Student: The target is prophage CP4-57 regulatory protein (AlpA): MAIWRIDTCKAEAGYRSNASIYNLIRAGLWTKPVPIGQRSVGWPDDEVRALCAARIAGKTDDEIRELVKRLHSKRAELLQAV

The starting antibody Fv, numbered sequentially along each chain, is: VH: QVQLQESGPGLVKPSETLSLTCTVSGFSIGYYWDHWVRQAPGKGLEWLGVIDPDGDPTYNTPFTSRLTISVDTSKNQFSLKLSSVTAADTAVYYCARIGLYDEYHWGQGTLVTVSS VL: EIVLTQSPDFQSVTPKEKVTITCRASQSASYLLHWYQQKPDQSPKLLIKHADELASGIPSRFSGSGSGTDFTLTINSLEAEDAATYYCQQDQGNVQTFGQGTKLEIK

Co-folded model of the target and the binder:
């Protein structure tokens, strides 16, 4: 499991600009990043892959919003698995 | 604690440029969007524009030819310049920062009067 | 551009009453609609975000509902301190707009 920076997320999801990710976050269609430094953030790679898979499977925006809520809630479980 | 404070001249002559600075104190985590909003006396709120985490501005359509929003990250400041002002630009001007983690911070506002 | 139309423009209300303010969008704003309270000579204060999420520190007598084009702000058991102007604001896309405002006065 890795934490990806926004450039990697864009490449994996097929977006050209950071604004695409920003707008998805604001719409509840992308997870909020995790801090990795004072002014640096990133995303767990499993979350990015899950969001891409949902789009490939043709999920609706409401279904993706529910997926985002589940992905956020699963973050606390990662500490327990270690 | 993030706090925002507007500063700049309270009086600007017609046809000149209105220039305001928002100074941000405190620490903002991650990405944030810095906005300018104004309110003419007795009127409602009017969104002017935003500057995104990459420093790219977006302006409300009526203002695209007159408005510049910029950021100075070294001073933790962002700025408004509105050119060719008239009396219609008299308003209280607010700066605001909206963060990713439901952080909504507004300045207290500063009145700018456009008058000869 | 999404135009937001609030109703009513003005309402005079008695304490303890339930107050309902509506906001209609000219096209879908999804759930990206927020409600602000503004008292005289003060900056706007966020009440409700994302149509129905109560902002931090806001009393539970405030609630929001709706999605798409029709949104409602409700104040259950109005208090004297709730006299203010209320604005809806849509946040879909790069350009944001505010409704024209609803002024509440207390009898």
């Amino acid at each position: 499991m890795a934490i990806w920076r926004i450039d990697t997320c864009k490449a994996e999801a097929g977006y050209r600009s950071n604004a695409s990710i920003y707008n998805l976050i604001r719409a509840g269609l992308w997870t909020k990043p995790v801090p990795i430094g004072q002014r640096s953030v990133g995303w767990p790679d499993d979350e990015v892959r899950a969001l891409c898979a949902a789009r490939i499977a043709g999920k609706t925006d409401d279904e993706i919003r529910e997926l985002v809520k589940r992905l956020h809630s699963k973050r606390a479980e990662l500490l327990q698995a270690v | 604690q993030v706090q925002l404070q507007e500063s700049g001249p309270g009086l600007v002559k017609p046809s000149e440029t209105l220039s305001l600075t928002c100074t941000v104190s405190g620490f903002s985590i991650g990405y944030y969007w810095d906005h300018w909003v104004r309110q003419a006396p007795g009127k409602g709120l009017e969104w002017l524009g935003v500057i995104d985490p990459d420093g790219d501005p977006t302006y409300n359509t009526p203002f695209t030819s007159r408005l510049t929003i910029s950021v100075d990250t070294s001073k933790n400041q962002f700025s408004l310049k509105l050119s060719s002002v008239t009396a219609a630009d008299t308003a209280v001007y607010y700066c605001a920062r909206i963060g990713l983690y439901d952080e909504y911070h507004w300045g207290q506002g500063t009145l700018v009067t456009v008058s000869s | 551009e999404i135009v937001l139309t609030q109703s009513p423009d003005f309402q005079s209300v008695t304490p303890k009453e339930k107050v309902t303010i509506t906001c209609r969008a000219s096209q879908s704003a999804s759930y990206l609609l927020h409600w602000y309270q503004q008292k005289p000579d003060q900056s706007p204060k966020l009440l409700i975000k994302h149509a129905d999420e109560l902002a931090s520190g806001i009393p539970s007598r405030f609630s929001g509902s709706g999605s798409g084009t029709d949104f409602t702000l409700t104040i259950n058991s109005l208090e004297a301190e709730d006299a203010a102007t209320y604005y809806c604001q849509q946040d879909q896309g790069n350009v944001q707009t505010f409704g024209q405002g609803t002024k509440l006065e207390i009898k």

Tutor: All structures here are modeled, so every effect on binding is a prediction rather than a measurement.

Student: What does HC Y31R do?

Tutor: It is predicted to weaken binding. The tyrosine, in CDR-H1, rests against target I6, Y22 and V41, while the arginine variant cannot be placed reliably. A charge probably suits this hydrophobic patch poorly.

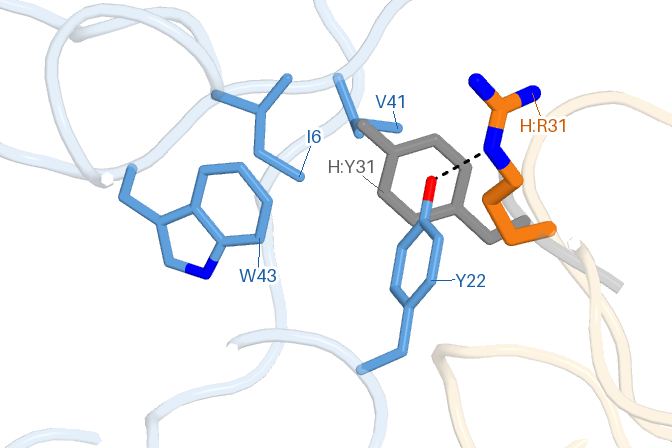
HC Y31R near target I6, Y22 and V41, with the old side chain gray, the new one orange and target residues blue. In every panel, a dashed line is a polar contact in that particular model; the text goes by what most predictions agree on, which may be fewer bonds.

Student: And HC Y31F?

Tutor: This variant is a better predicted binder and becomes the current lead. Phenylalanine keeps target Y22 and V41, gives up I6, and gains I25 and P33. Without its hydroxyl, the ring seems to settle more comfortably among these largely nonpolar side chains.

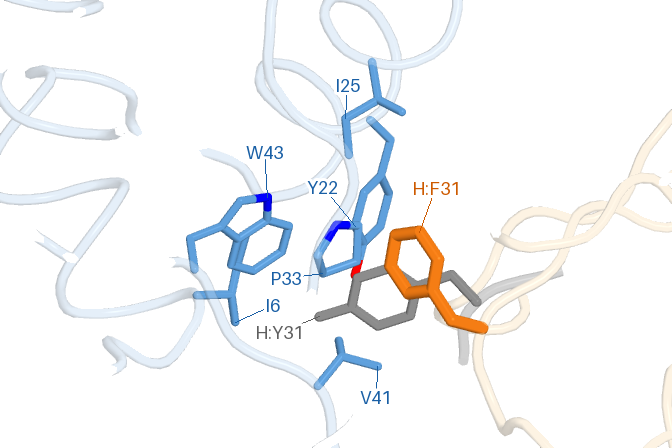
HC Y31F among target I6, Y22, I25, P33 and V41.

Student: What about adding HC D52Y?

Tutor: It comes out far behind the current lead in the prediction. This CDR-H2 aspartate lies against target Y22, and with tyrosine no dependable binding arrangement emerges. There may be too little room for a ring.

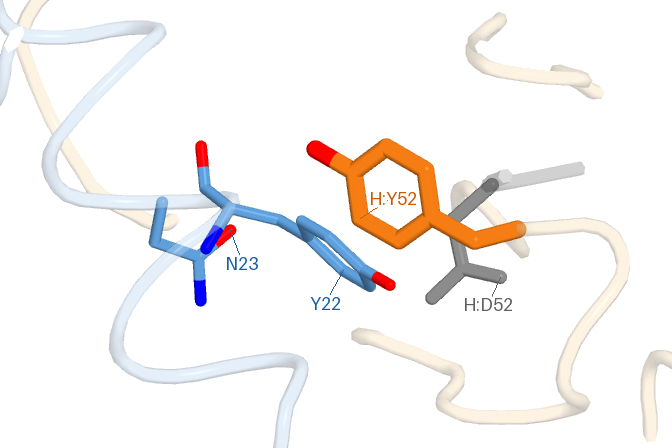
HC D52Y beside target Y22 and N23.

Student: How does HC D54V fare, in the same loop?

Tutor: It is predicted to bind much worse. The aspartate touches target N18 and Y22 and hydrogen-bonds to both. Valine's side chain cannot make those bonds, which may be why the modeled complex becomes uncertain.

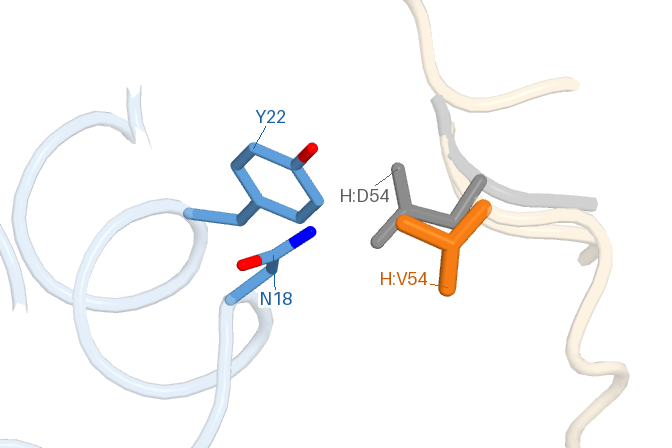
HC D54V laid onto the earlier design's pose, with target N18 and Y22.

Student: And HC D54T?

Tutor: That is also a much poorer predicted binder, with no reliable placement. Threonine can hydrogen-bond, but its neutral hydroxyl apparently cannot replace the carboxylate that engages both target N18 and Y22.

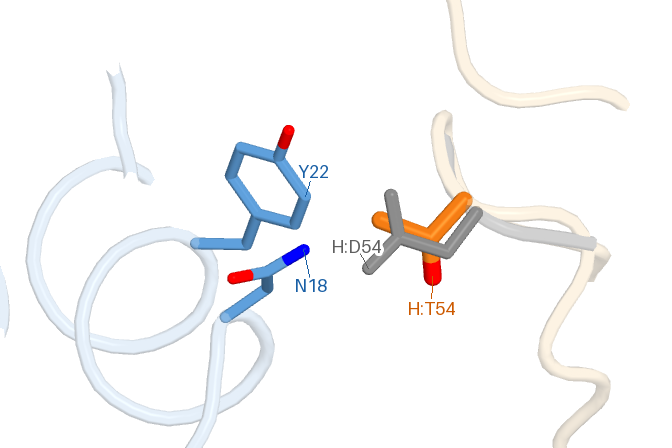
HC D54T with target N18 and Y22.

Student: What happens next door with HC P53Q?

Tutor: It is predicted to weaken binding greatly. Proline sits against target Y22, whereas glutamine finds no lasting partner. HC Y101 gains packing and a hydrogen bond at target P33, but HC F31 loses target I25, P33 and V41. The rigid proline may help seat the neighboring loop as well as its own.

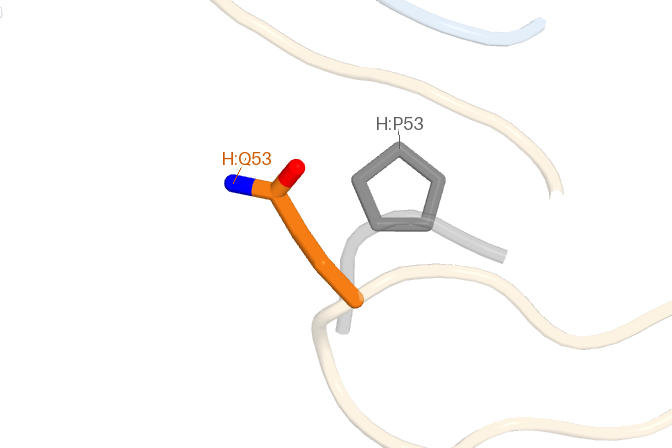
HC P53Q, with the old binder laid onto the new pose.

Student: What does LC E53W do?

Tutor: The variant is predicted to bind worse. This CDR-L2 glutamate forms a salt bridge with target R65, while tryptophan only grazes target K69. LC Y31 also loses its hydrogen bond to the backbone of target A27. An acid seems the better match for this basic patch.

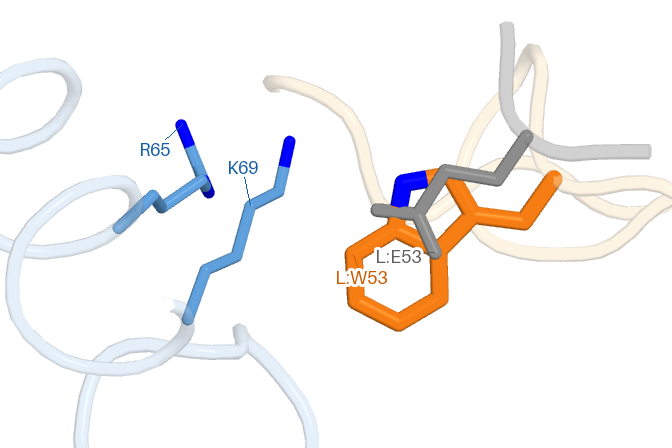
LC E53W near target R65 and K69.

Student: And LC Y31D, in CDR-L1?

Tutor: In the prediction it falls far behind. Tyrosine leans on target R65 and hydrogen-bonds to the target A27 backbone. Aspartate trades these for a salt bridge with R65, and HC I29 loses touch with target P35. The charge pair apparently cannot make up for the ring's reach and packing.

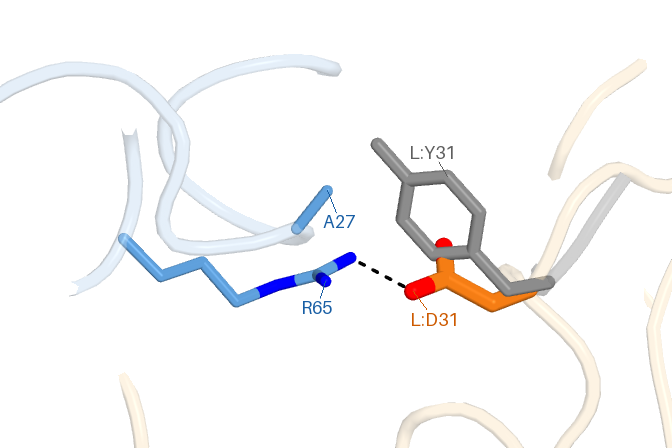
LC Y31D with target A27 and R65, the old binder laid onto the new pose.

Student: How about HC P53E?

Tutor: It gives a poorer predicted binder. Glutamate loses proline's contact with target Y22 and makes no steady replacement. The binder shifts, bringing HC L100 against target Y22 and I25 and letting HC Y101 bond to the target P33 backbone. As with glutamine, though, HC F31 loses target I25, P33 and V41, again suggesting a structural role for proline.

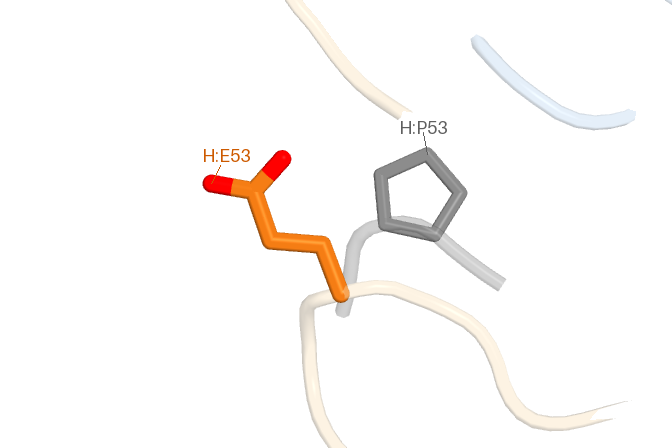
HC P53E, with the old binder superimposed on the new pose.

Student: What comes of LC L32W?

Tutor: It is predicted to bind far worse. The CDR-L1 leucine touches target A27, and tryptophan touches both A27 and R26. The contacts alone do not explain the drop, although crowding is possible.

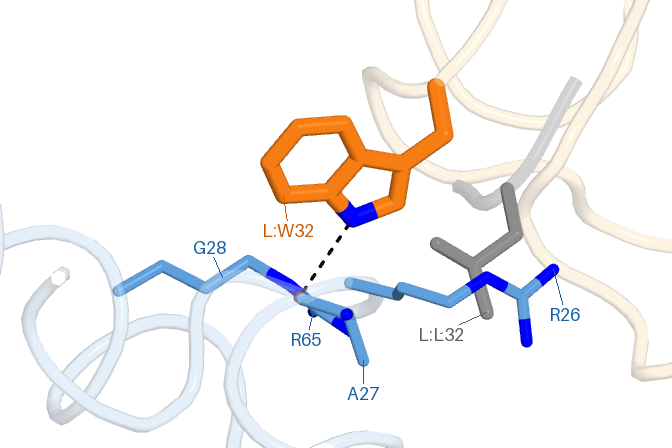
LC L32W near target R26, A27, G28 and R65.

Student: And HC L100K, in CDR-H3?

Tutor: This mutation is predicted to weaken binding sharply. Leucine lies on target P33 and P35, and with lysine the binder's position is uncertain. Proline rings offer a nonpolar surface, and nearby target K32 may repel another positive charge.

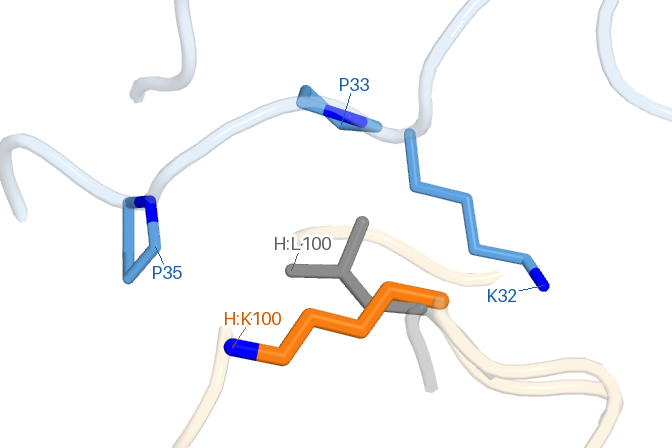
HC L100K beside target K32, P33 and P35.

Student: What about HC D102Y?

Tutor: The result is a far poorer predicted binder. This CDR-H3 aspartate makes a salt bridge with target K32, while tyrosine rests against target R26 instead. The charge pair appears to be worth much more than that packing.

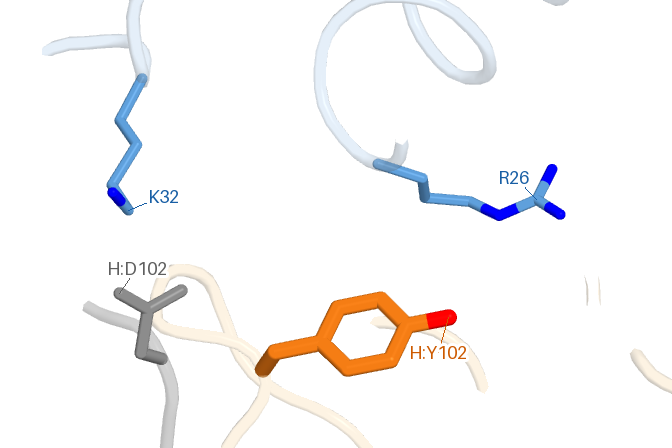
HC D102Y with target R26 and K32.

Student: How does HC D54L compare with the current lead?

Tutor: The prediction puts it far behind. The aspartate's hydrogen bonds to target N18 and Y22 give way to a complex with no trustworthy geometry. Leucine branches at the same carbon as aspartate, so a similar shape seems insufficient without the carboxylate.

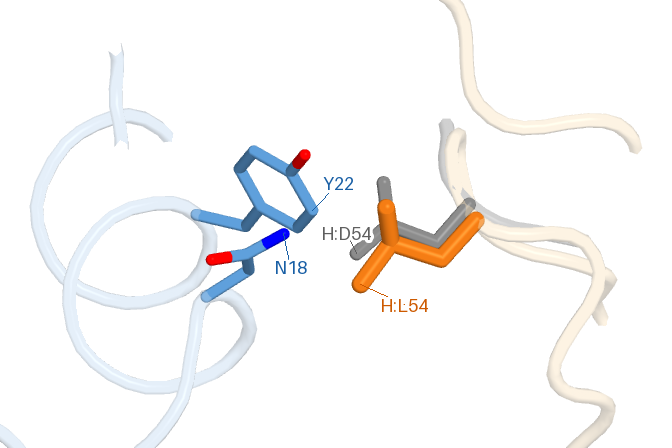
HC D54L laid onto the earlier design's pose, beside target N18 and Y22.

Student: What does LC D91E do, in CDR-L3?

Tutor: It is predicted to bind worse. Both acids make a salt bridge and a backbone hydrogen bond with target R26, so the contacts leave the difference unexplained. The longer side chain might fit less easily.

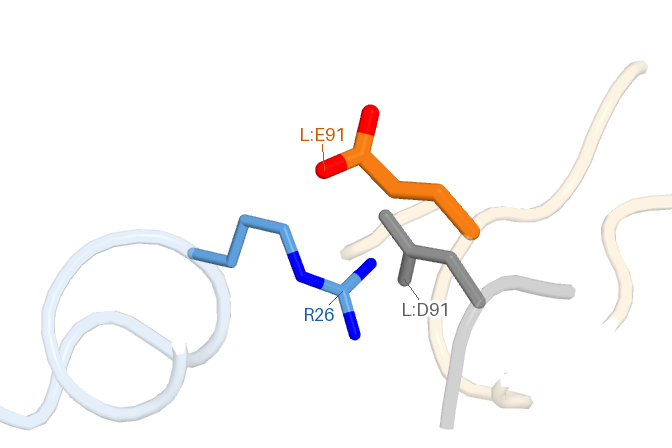
LC D91E beside target R26.

Student: And HC L100W?

Tutor: It comes out behind in the prediction. Tryptophan keeps leucine's contact with target P33 but misses P35. Taken with the lysine variant, this suggests that a medium-sized nonpolar side chain suits the spot.

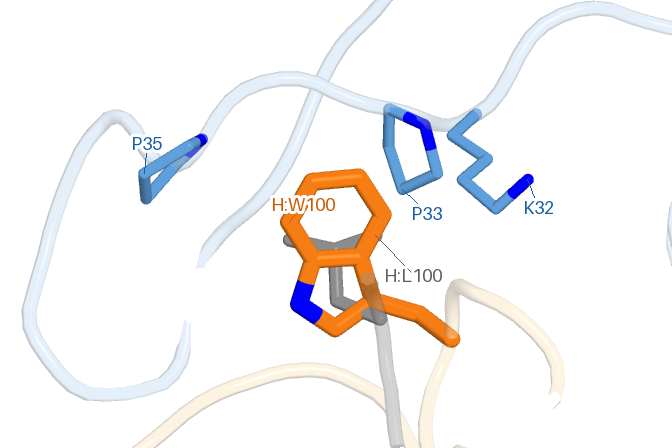
HC L100W near target K32, P33 and P35.

Student: What about LC D91N?

Tutor: That mutation is predicted to weaken binding. Asparagine still touches target R26 and keeps the backbone hydrogen bond, but the salt bridge is gone. HC W33 loses target R26 and HC L100 loses target P35, though HC Y101 gains a bond to the target P33 backbone. Alongside the glutamate variant, this implies that both charge and length matter.

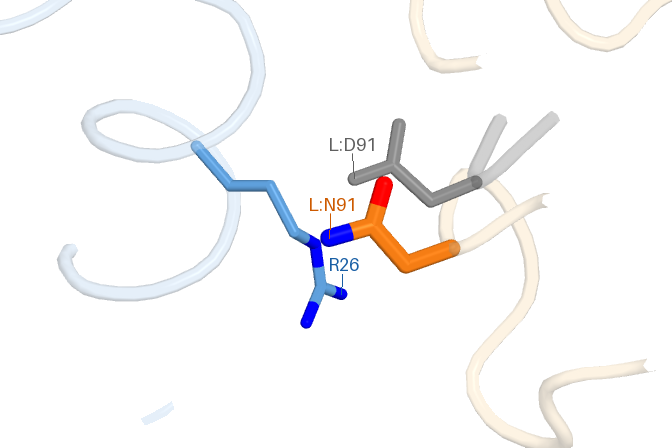
LC D91N with target R26.

Student: How does LC D52Y fare?

Tutor: It is a poorer predicted binder. The CDR-L2 aspartate pairs with target R65, whereas tyrosine holds no consistent contact. The binder shifts: LC Y31 gains target K69 but loses its bond to A27, and HC Y101 bonds to the target P33 backbone. HC F31 and HC L100 lose target I25 and P35, respectively. The salt bridge may help orient the whole Fv.

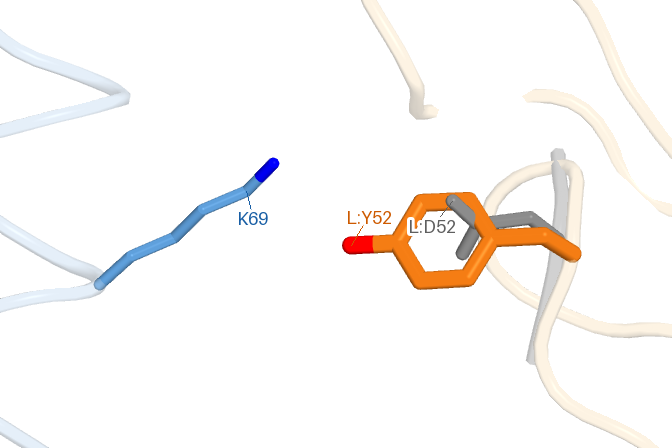
LC D52Y near target K69, with the old binder laid onto the new pose.

Student: And HC I98E?

Tutor: It is predicted to strengthen binding, and this variant becomes the current lead. The CDR-H3 isoleucine has no stable contact with the target, while glutamate lies against target R26 and forms a salt bridge with it. LC Y31 gains packing against target A27, though HC L100 loses target P35. The benefit probably comes from giving R26 another acidic partner besides LC D91.

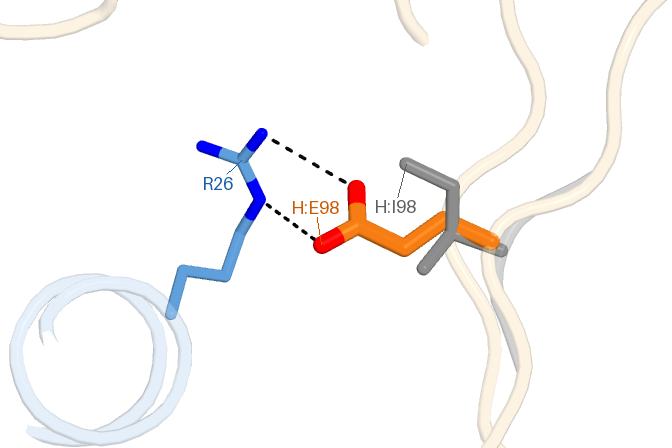
HC I98E beside target R26.

Student: Which design is best overall?

Tutor: The one carrying HC Y31F and HC I98E, which has a confidently modeled interface and is predicted to bind far better than the start: VH: QVQLQESGPGLVKPSETLSLTCTVSGFSIGFYWDHWVRQAPGKGLEWLGVIDPDGDPTYNTPFTSRLTISVDTSKNQFSLKLSSVTAADTAVYYCAREGLYDEYHWGQGTLVTVSS VL: EIVLTQSPDFQSVTPKEKVTITCRASQSASYLLHWYQQKPDQSPKLLIKHADELASGIPSRFSGSGSGTDFTLTINSLEAEDAATYYCQQDQGNVQTFGQGTKLEIK

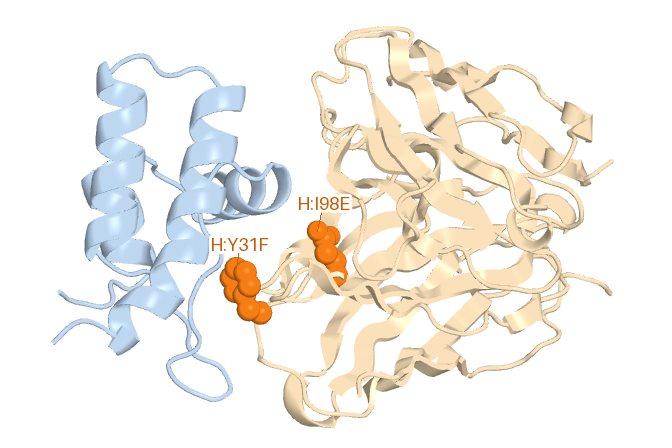
The final complex, with the target pale blue, the binder pale orange, and the HC Y31F and HC I98E side chains as orange spheres.

Student: So what does this target want from a binder?

Tutor: The predictions favor nonpolar side chains on the target patch formed by Y22, I25, P33, P35 and V41. That means phenylalanine at HC 31, proline at HC 53 and leucine at HC 100, with HC I29 and HC W33 also in contact.

They favor acids facing the target's basic residues: HC E98 and LC D91 for R26, HC D102 for K32, and LC E53 for R65 and K69. Aspartate is also preferred over tyrosine at HC 52 and LC 52. For hydrogen bonds, they favor HC D54 toward target N18 and Y22, and LC Y31 toward the target A27 backbone.

They argue against positive charges at HC 31 or HC 100, and against large rings replacing the interface acids or LC L32. A new salt bridge looks most promising where it comes from an unengaged position, as at HC 98, and less so where it displaces existing contacts, as at LC 31.